The surface this binder covers is mostly helical, formed by stretches near either end of the target's chain, with some strand and loop alongside. The target is a Roadblock/LC7 domain-containing protein, or possibly one domain of it, from a Nitrosopumilaceae archaeon. The binder is an antibody Fv. Every structure here is computed, and every verdict on binding comes from a prediction rather than a measurement.

The target sequence: MLSLLPAQITETLDKECAKWLKRSNVIFIRVLNPLGRPVSGGFKDKAPKMSKEREKTLFSQLRLDSTMRKEFNEYLGELDYTIAKRKKMTVISVPITDYLVVVAVKNEENAKKLAEKLIIKFGKIFA

The starting binder: VH: QVQLVESGGGVVQPGRSLRLSCAASGFTLSNYNMHWVRQAPGKGLEWVAVMFSYGQYIDYVDSVKGRFTISRDNSKNTLYLQMNRLRAEDTAVYYCARSYFEVRRSKSPFLFPGMDVWGQGTTVTVSS VL: DIQMTQSPSSLSASVGDRVTITCRASQGVVKLLGWYQQKPGKAPKRLIYAASRLASGVPSRFSGSGSGTEFTLTISSVQPEDFVTYYCLQEFDTPETFGGGTKVEIK

Here is the predicted structure of the unmutated complex.
């Protein structure tokens, strides 16, 4: 049910995610459904040594965090994005419809600009 | 009430420069994506450039990259196209147009109404 | 870059005829395709956006359909003011690209 995007949308997501993975500083990009399950994207070749179980936990937590923050949209306005700067990387999360786009990057100088590009590119796909 | 008015066209020799202006009234220009579109005499429409409101994303058609620069002055509510090293094939009527991008994540699908407002155009002729 | 192939380049019709114009994209553009009308000496005017949504103030005889790579503009009963030129535009990716145009002529 929730994982049944039209094939054309899924193909377009896959192409866009592939473009993002070609960027030298991208570690991963994922498009998560409302349950926090990936429907597109992946990790760069030779990407992190995290187990598949740990990856599921990470994405479930990012999905839950985004869902919890939407509760305050009535009072605070719609959430555009969040940026989590970590010692090893910056994680950018962008809610679009009931989906979540997540990108992890190294050495990013302008995470806000990158978040805005994600909104534009993935927002057009879900139009 | 909502209006775009282009100016700055003229006749120039190849290799020269022109700056086109697009004055917006009835709306705040920086809230919209702004485009330049041109049409050579007797030919179809060609998209030239865009400046996105969101994140200031800018892009150009390949034939003008490095020669043309899109910019805006928010205090004058005006869009510009600086055209350098003009060539005969740049001869065209130049239109500015606005488009809109809205993401409504919690209530409705995304809204992309296309280029809803166009100026009347300004003519650029590049000839020796 | 995404190429738009618009067909036919011209057609002849009588008032009241049904007219169909097509655009094919070299890559999928989802539904981000617009249809624009241009009268001689005038700026283009938006007819259809998001492949199938009718712009405000546009007569209901105009309709659009399609998604991905194949798109159609239909005029259900051509009126005298409709004998002008039509363009599709993919708005999915930059550089945005117009179709070559279709001139609708009175028979």

H: marks the binder's heavy chain and L: its light chain, and residues without a prefix belong to the target. Numbering runs sequentially along each chain and follows no antibody scheme. Each candidate is built on the incumbent, the best design so far, and compared with it.

Good or bad for binding: H:G55->W? Bad, and the predicted loss is large. The glycine sits in CDR-H2 and only grazes E116. With tryptophan there, the model cannot place the binder with confidence. The bulky ring may not fit so near the helix, or the loop may need a backbone shape that glycine adopts easily. The glycine stays.

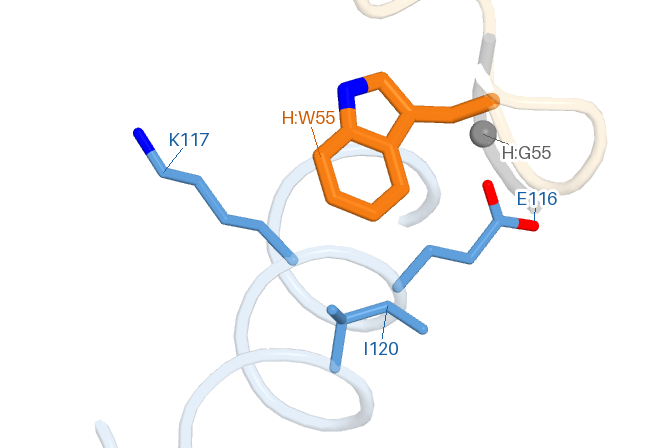
H:G55->W beside target residues E116, K117 and I120, with the old side chain gray, the new one orange and the target's residues blue. The close-ups each come from a single predicted structure, whose polar contacts are dashed; the text goes by what most predictions agree on, which may be fewer bonds.

Is H:Y54->I worth making? Probably, yes: a gain in binding is predicted. This CDR-H2 tyrosine lies against E116, I119 and I120. Isoleucine keeps E116 and I120 but lets go of I119, so the gain does not come from a wider reach. A compact, branched hydrocarbon may simply sit more comfortably against I120 than a phenol ring does. This candidate becomes the incumbent.

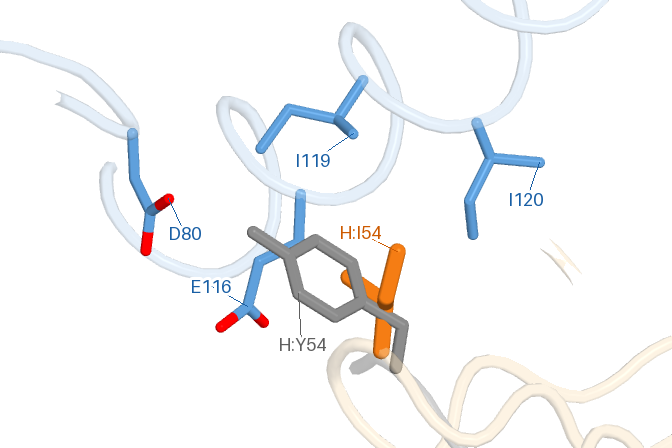
H:Y54->I with target residues D80, E116, I119 and I120.

Could H:S106->G cost the binder some of its grip on the target? Yes, the predicted grip loosens sharply. In the incumbent this CDR-H3 serine only brushes E78, yet the glycine version has no reliable docked position. So faint a contact does not explain so large a fall. Added loop flexibility in this particular design is one possibility, and the swap is dropped.

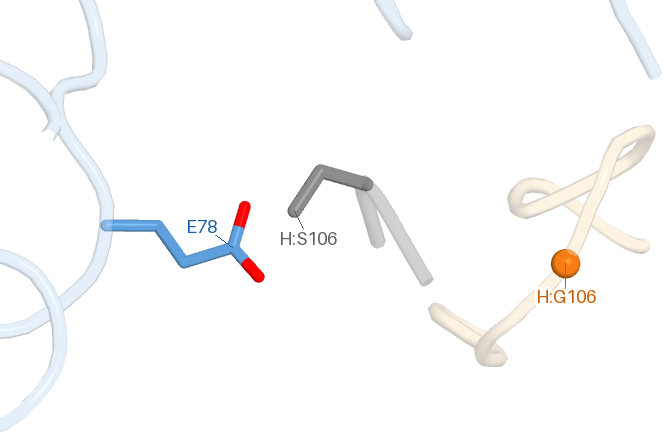
H:S106->G near target residue E78, with the variant laid onto the earlier design's pose.

True or false: H:Y57->T would cost the binder some of its binding. False; predicted binding is about the same. The tyrosine, in CDR-H2, rests on I120, and the much smaller threonine does too, presumably through its methyl group. This contact appears not to need an aromatic ring. With nothing gained, the incumbent stands.

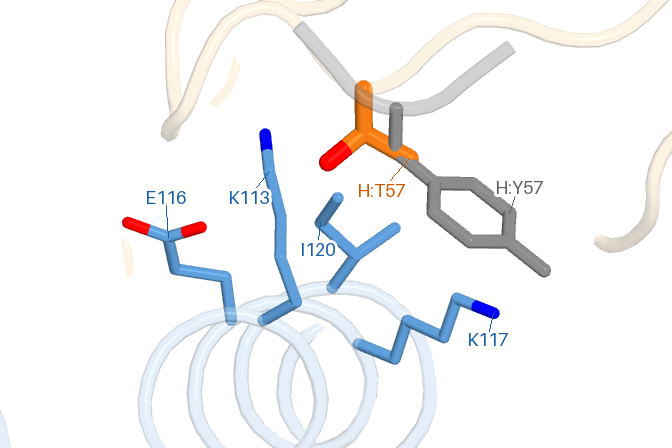
H:Y57->T with target residues K113, E116, K117 and I120.

Good or bad for binding: H:Y57->K together with L:D93->L? Very bad, by the prediction. In the incumbent H:Y57 leans on I120, while L:D93 in CDR-L3 forms salt bridges with K19 and K121. The candidate yields no trustworthy complex. Leucine cannot pair with those charges, and the new lysine brings positive charge toward a helix already rich in it. Either could do harm, and this candidate cannot separate them. Neither swap is kept.

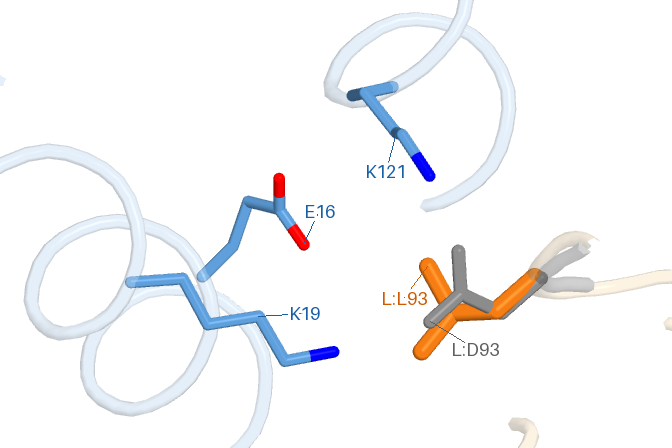
L:D93->L with target residues E16, K19 and K121, the variant laid onto the earlier design's pose.

What about L:D93->K on its own: is it worth it? Probably not; binding is predicted to fall steeply. The swap puts a positive charge where the aspartate pairs with K19 and K121, and the model no longer settles on a binding arrangement. Attraction has likely turned into repulsion. The aspartate remains.

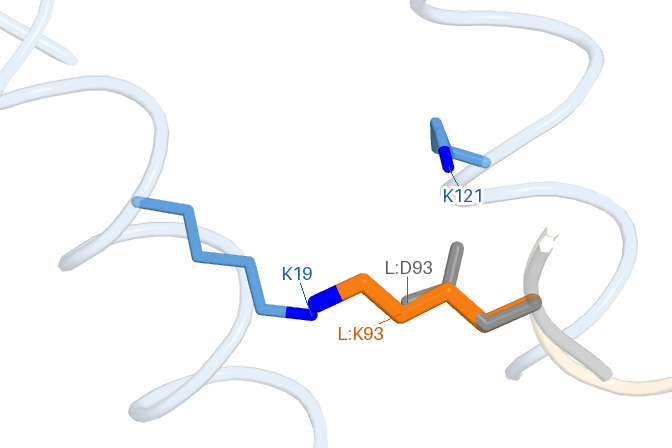
L:D93->K facing target residues K19 and K121, with the variant laid onto the earlier design's pose.

Could H:F101->Y weaken the binder's hold? Yes, the modelled hold is far weaker. This CDR-H3 phenylalanine nestles against I119, I120, G123 and K124, where the target's glycine lets a ring come close to the helix. Tyrosine adds only a hydroxyl, yet the docking becomes uncertain. A snug, largely nonpolar spot may offer that group neither room nor a hydrogen-bond partner. Phenylalanine is retained.

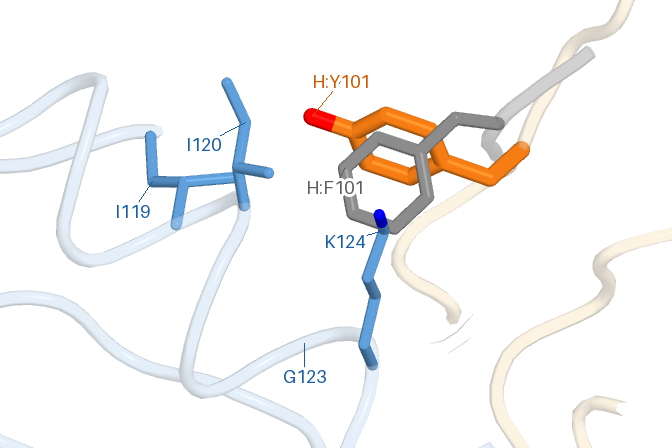
H:F101->Y among target residues I119, I120, G123 and K124.

True or false: L:D93->Y would give up some binding. True, binding is predicted to drop. The salt bridges to K19 and K121 disappear, and the tyrosine makes only glancing contact with K19 and K124. Next door, L:F92 gains a backbone hydrogen bond to K124, which evidently does not make up the difference. Leucine, lysine and tyrosine all lack the negative charge, and every candidate carrying one of them here fares worse, so the charge probably matters. The incumbent is unchanged.

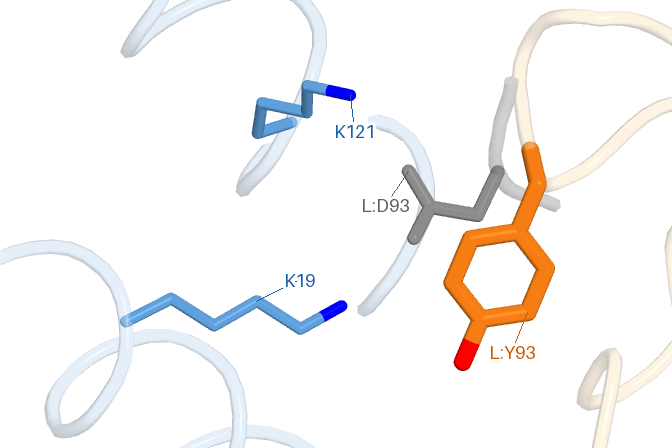
L:D93->Y with target residues K19 and K121.

Good or bad for binding: H:F52->Y, H:F110->A and L:V30->L, all at once? Good, according to the prediction. In CDR-H2, H:Y52 keeps the phenylalanine's contacts with I120 and K124 and adds a hydrogen bond to K124, a likely job for its hydroxyl. In CDR-H3, H:F110 lies on I96 and G123, whereas the small alanine touches A127 instead. In CDR-L1, the valine meets I9 and T12, and the longer leucine extends that patch to Q8 and I125.

Elsewhere, framework residue L:S67 loses its hydrogen bond to Q8, and L:F92 no longer rests on K124. The new hydrogen bond and the broader leucine contact are both plausible contributors, but no swap is tested alone. All three pass into the new incumbent.

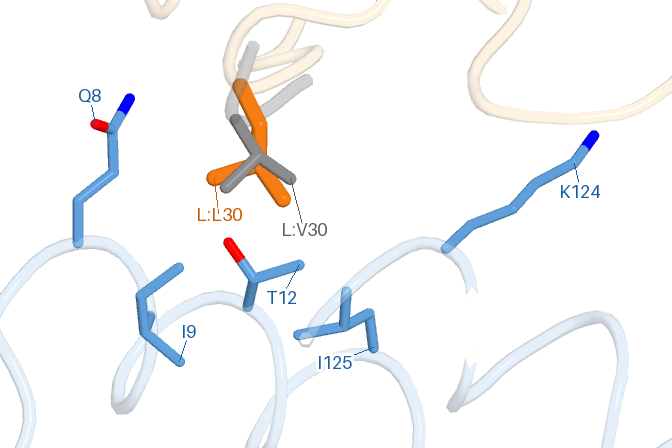
L:V30->L with target residues Q8, I9, T12, K124 and I125.

Would L:F92->L be worth trying? Probably, yes, since tighter binding is predicted. The CDR-L3 phenylalanine touches T12 and I125, while leucine touches only T12. Other contacts shift as well: L:T94 gains a hydrogen bond to K121, H:R104 comes to rest on T97, and L:D93 ends up near the like charge of E16, which would normally be unfavorable. The smaller side chain may let the binder settle into a better overall fit. The leucine is carried forward.

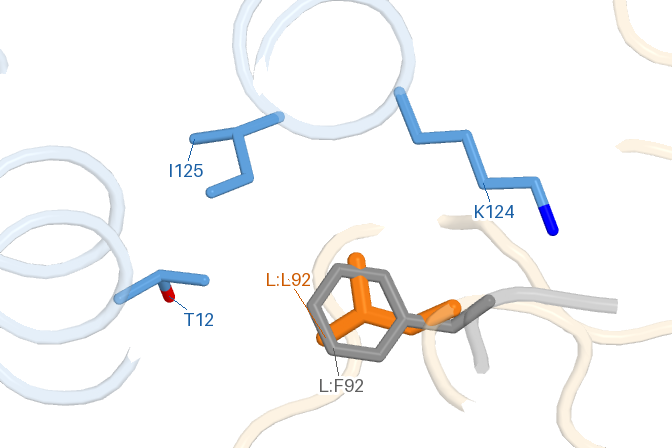
L:F92->L with target residues T12, K124 and I125.

Could H:Y57->I with H:E102->K cost the binder some grip? No, the computed grip tightens. The tyrosine now lies on K117 and I120, and isoleucine keeps both while adding K113 and E116. Lysine and glutamate have hydrocarbon stems, so a nonpolar side chain can nestle among them. Position H:102, in CDR-H3, has no lasting contact with the target as either residue, though reversing its charge could affect the loop or act at a distance. The credit cannot be divided, and both swaps join the incumbent.

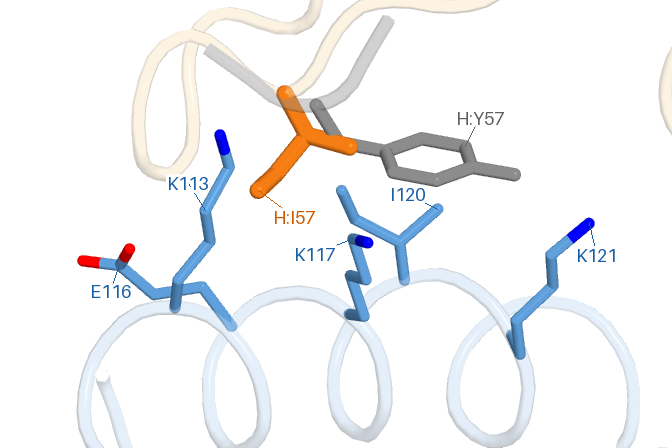
H:Y57->I with target residues K113, E116, K117, I120 and K121.

True or false: H:R104->K would sacrifice some binding. False; the prediction is essentially unchanged. This CDR-H3 arginine makes a hydrogen bond from its backbone to the backbone of T97. Lysine keeps that bond and also leans on T97, while H:F101 picks up contact with I120. A bond between backbones can survive a side-chain change, which may be why this conservative swap matters little. The incumbent keeps its arginine.

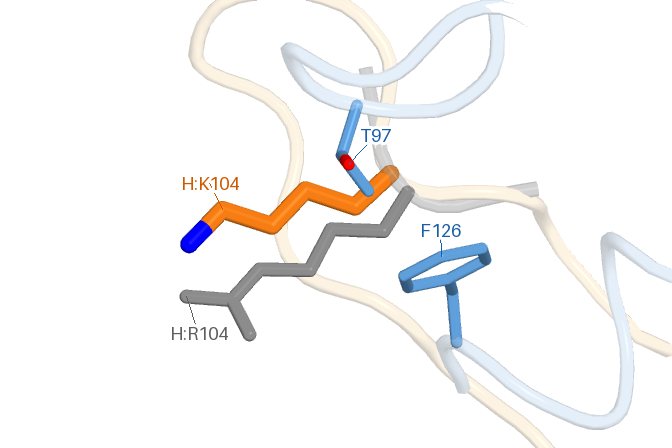
H:R104->K with target residues T97 and F126.

Good or bad for binding: H:S106->G, this time in the present incumbent? Neither, as predicted binding stays about level. Neither serine nor glycine holds a steady contact with the target, and L:L92 loses its touch on T12 at no evident cost. The same swap brought a steep predicted loss earlier, so its effect seems to depend on the rest of the design. Perhaps the intervening swaps hold the binder in place well enough to tolerate a looser loop. The serine stays.

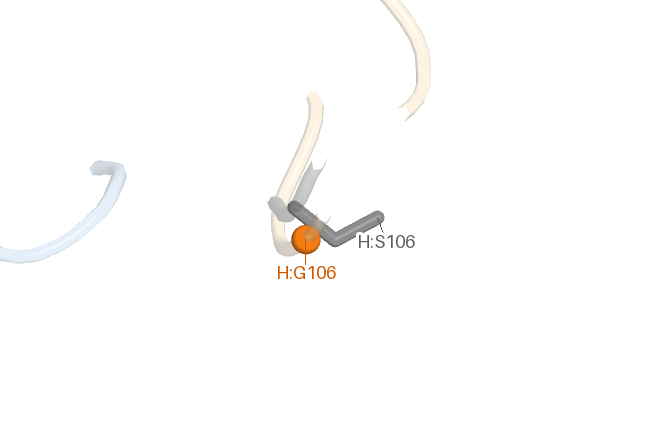
H:S106->G, with no target residue close enough to be drawn.

Is there anything to gain from H:Y52->N? Probably not; a large fall in binding is predicted. The tyrosine presses on I120 and K124 and hydrogen-bonds to K124. With asparagine, no convincing complex emerges. An amide can make hydrogen bonds too, but this one is short and lacks the ring's broad nonpolar face, which is probably what the position needs. The swap is set aside.

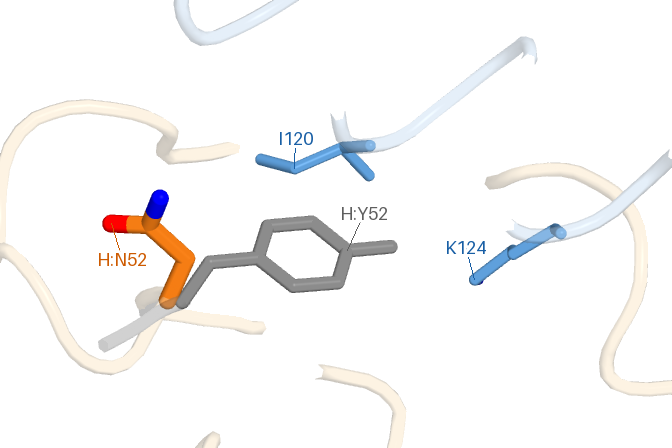
H:Y52->N with target residues I120 and K124, the variant laid onto the earlier design's pose.

Could H:Y52->Q with H:F101->N loosen the binder's grip? Yes, it loosens in the prediction. Glutamine still reaches I120 but loses both the contact and the hydrogen bond with K124. H:F101 lies on G123 and K124, whereas asparagine only skims K124. H:F112 gains a contact with A127, apparently too little to compensate. Both swaps trade a ring for an amide and leave K124 less covered, a likely cause of the loss, though their shares are unknown. Neither is adopted.

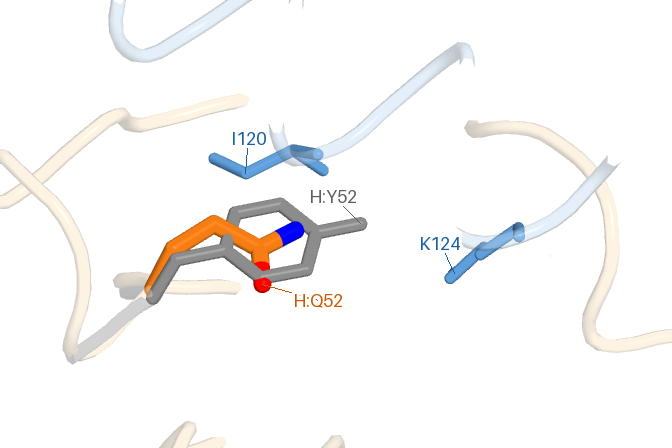
H:Y52->Q with target residues I120 and K124.

The best design overall is therefore the incumbent carrying H:F52->Y, H:Y54->I, H:Y57->I, H:E102->K, H:F110->A, L:V30->L and L:F92->L. It is predicted to bind far better than the starting binder, and its interface is modelled with confidence.

Its sequence: VH: QVQLVESGGGVVQPGRSLRLSCAASGFTLSNYNMHWVRQAPGKGLEWVAVMYSIGQIIDYVDSVKGRFTISRDNSKNTLYLQMNRLRAEDTAVYYCARSYFKVRRSKSPALFPGMDVWGQGTTVTVSS VL: DIQMTQSPSSLSASVGDRVTITCRASQGVLKLLGWYQQKPGKAPKRLIYAASRLASGVPSRFSGSGSGTEFTLTISSVQPEDFVTYYCLQELDTPETFGGGTKVEIK

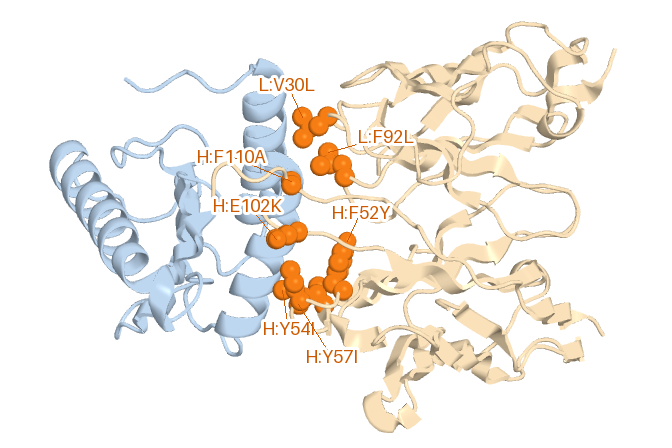
The whole final complex, with the target pale blue, the binder pale orange and the side chains that differ from the start shown as orange spheres.

So what does this target want from a binder? The predictions favor close coverage of the helix bearing I120 and K124. Rings suit H:52 and H:101, with tyrosine able to hydrogen-bond to K124 at the first and plain phenylalanine preferred at the second. H:F112 and L:L32 also lie against K124, while L:E91 offers it a backbone hydrogen bond and L:E96 a salt bridge. Branched nonpolar side chains fit around this core: isoleucine at H:54 and H:57 against E116 and I120, and leucine at L:30 and L:92 against T12. The support for H:I57 and L:L30, like that for H:A110, comes only from combined swaps.

The predictions also favor a negative charge at L:93, facing K19 and K121. At the edge of the site, the backbone of H:104 bonds to T97 as either arginine or lysine, and H:R105, which no candidate tests, pairs with D80 and bonds to the backbones of L79 and P95. They argue against removing or reversing the charge at L:93, tryptophan at H:55, an added hydroxyl at H:101, and amides in place of the rings around K124. Glycine at H:106 brings no predicted gain and, depending on the surrounding design, can bring a large loss.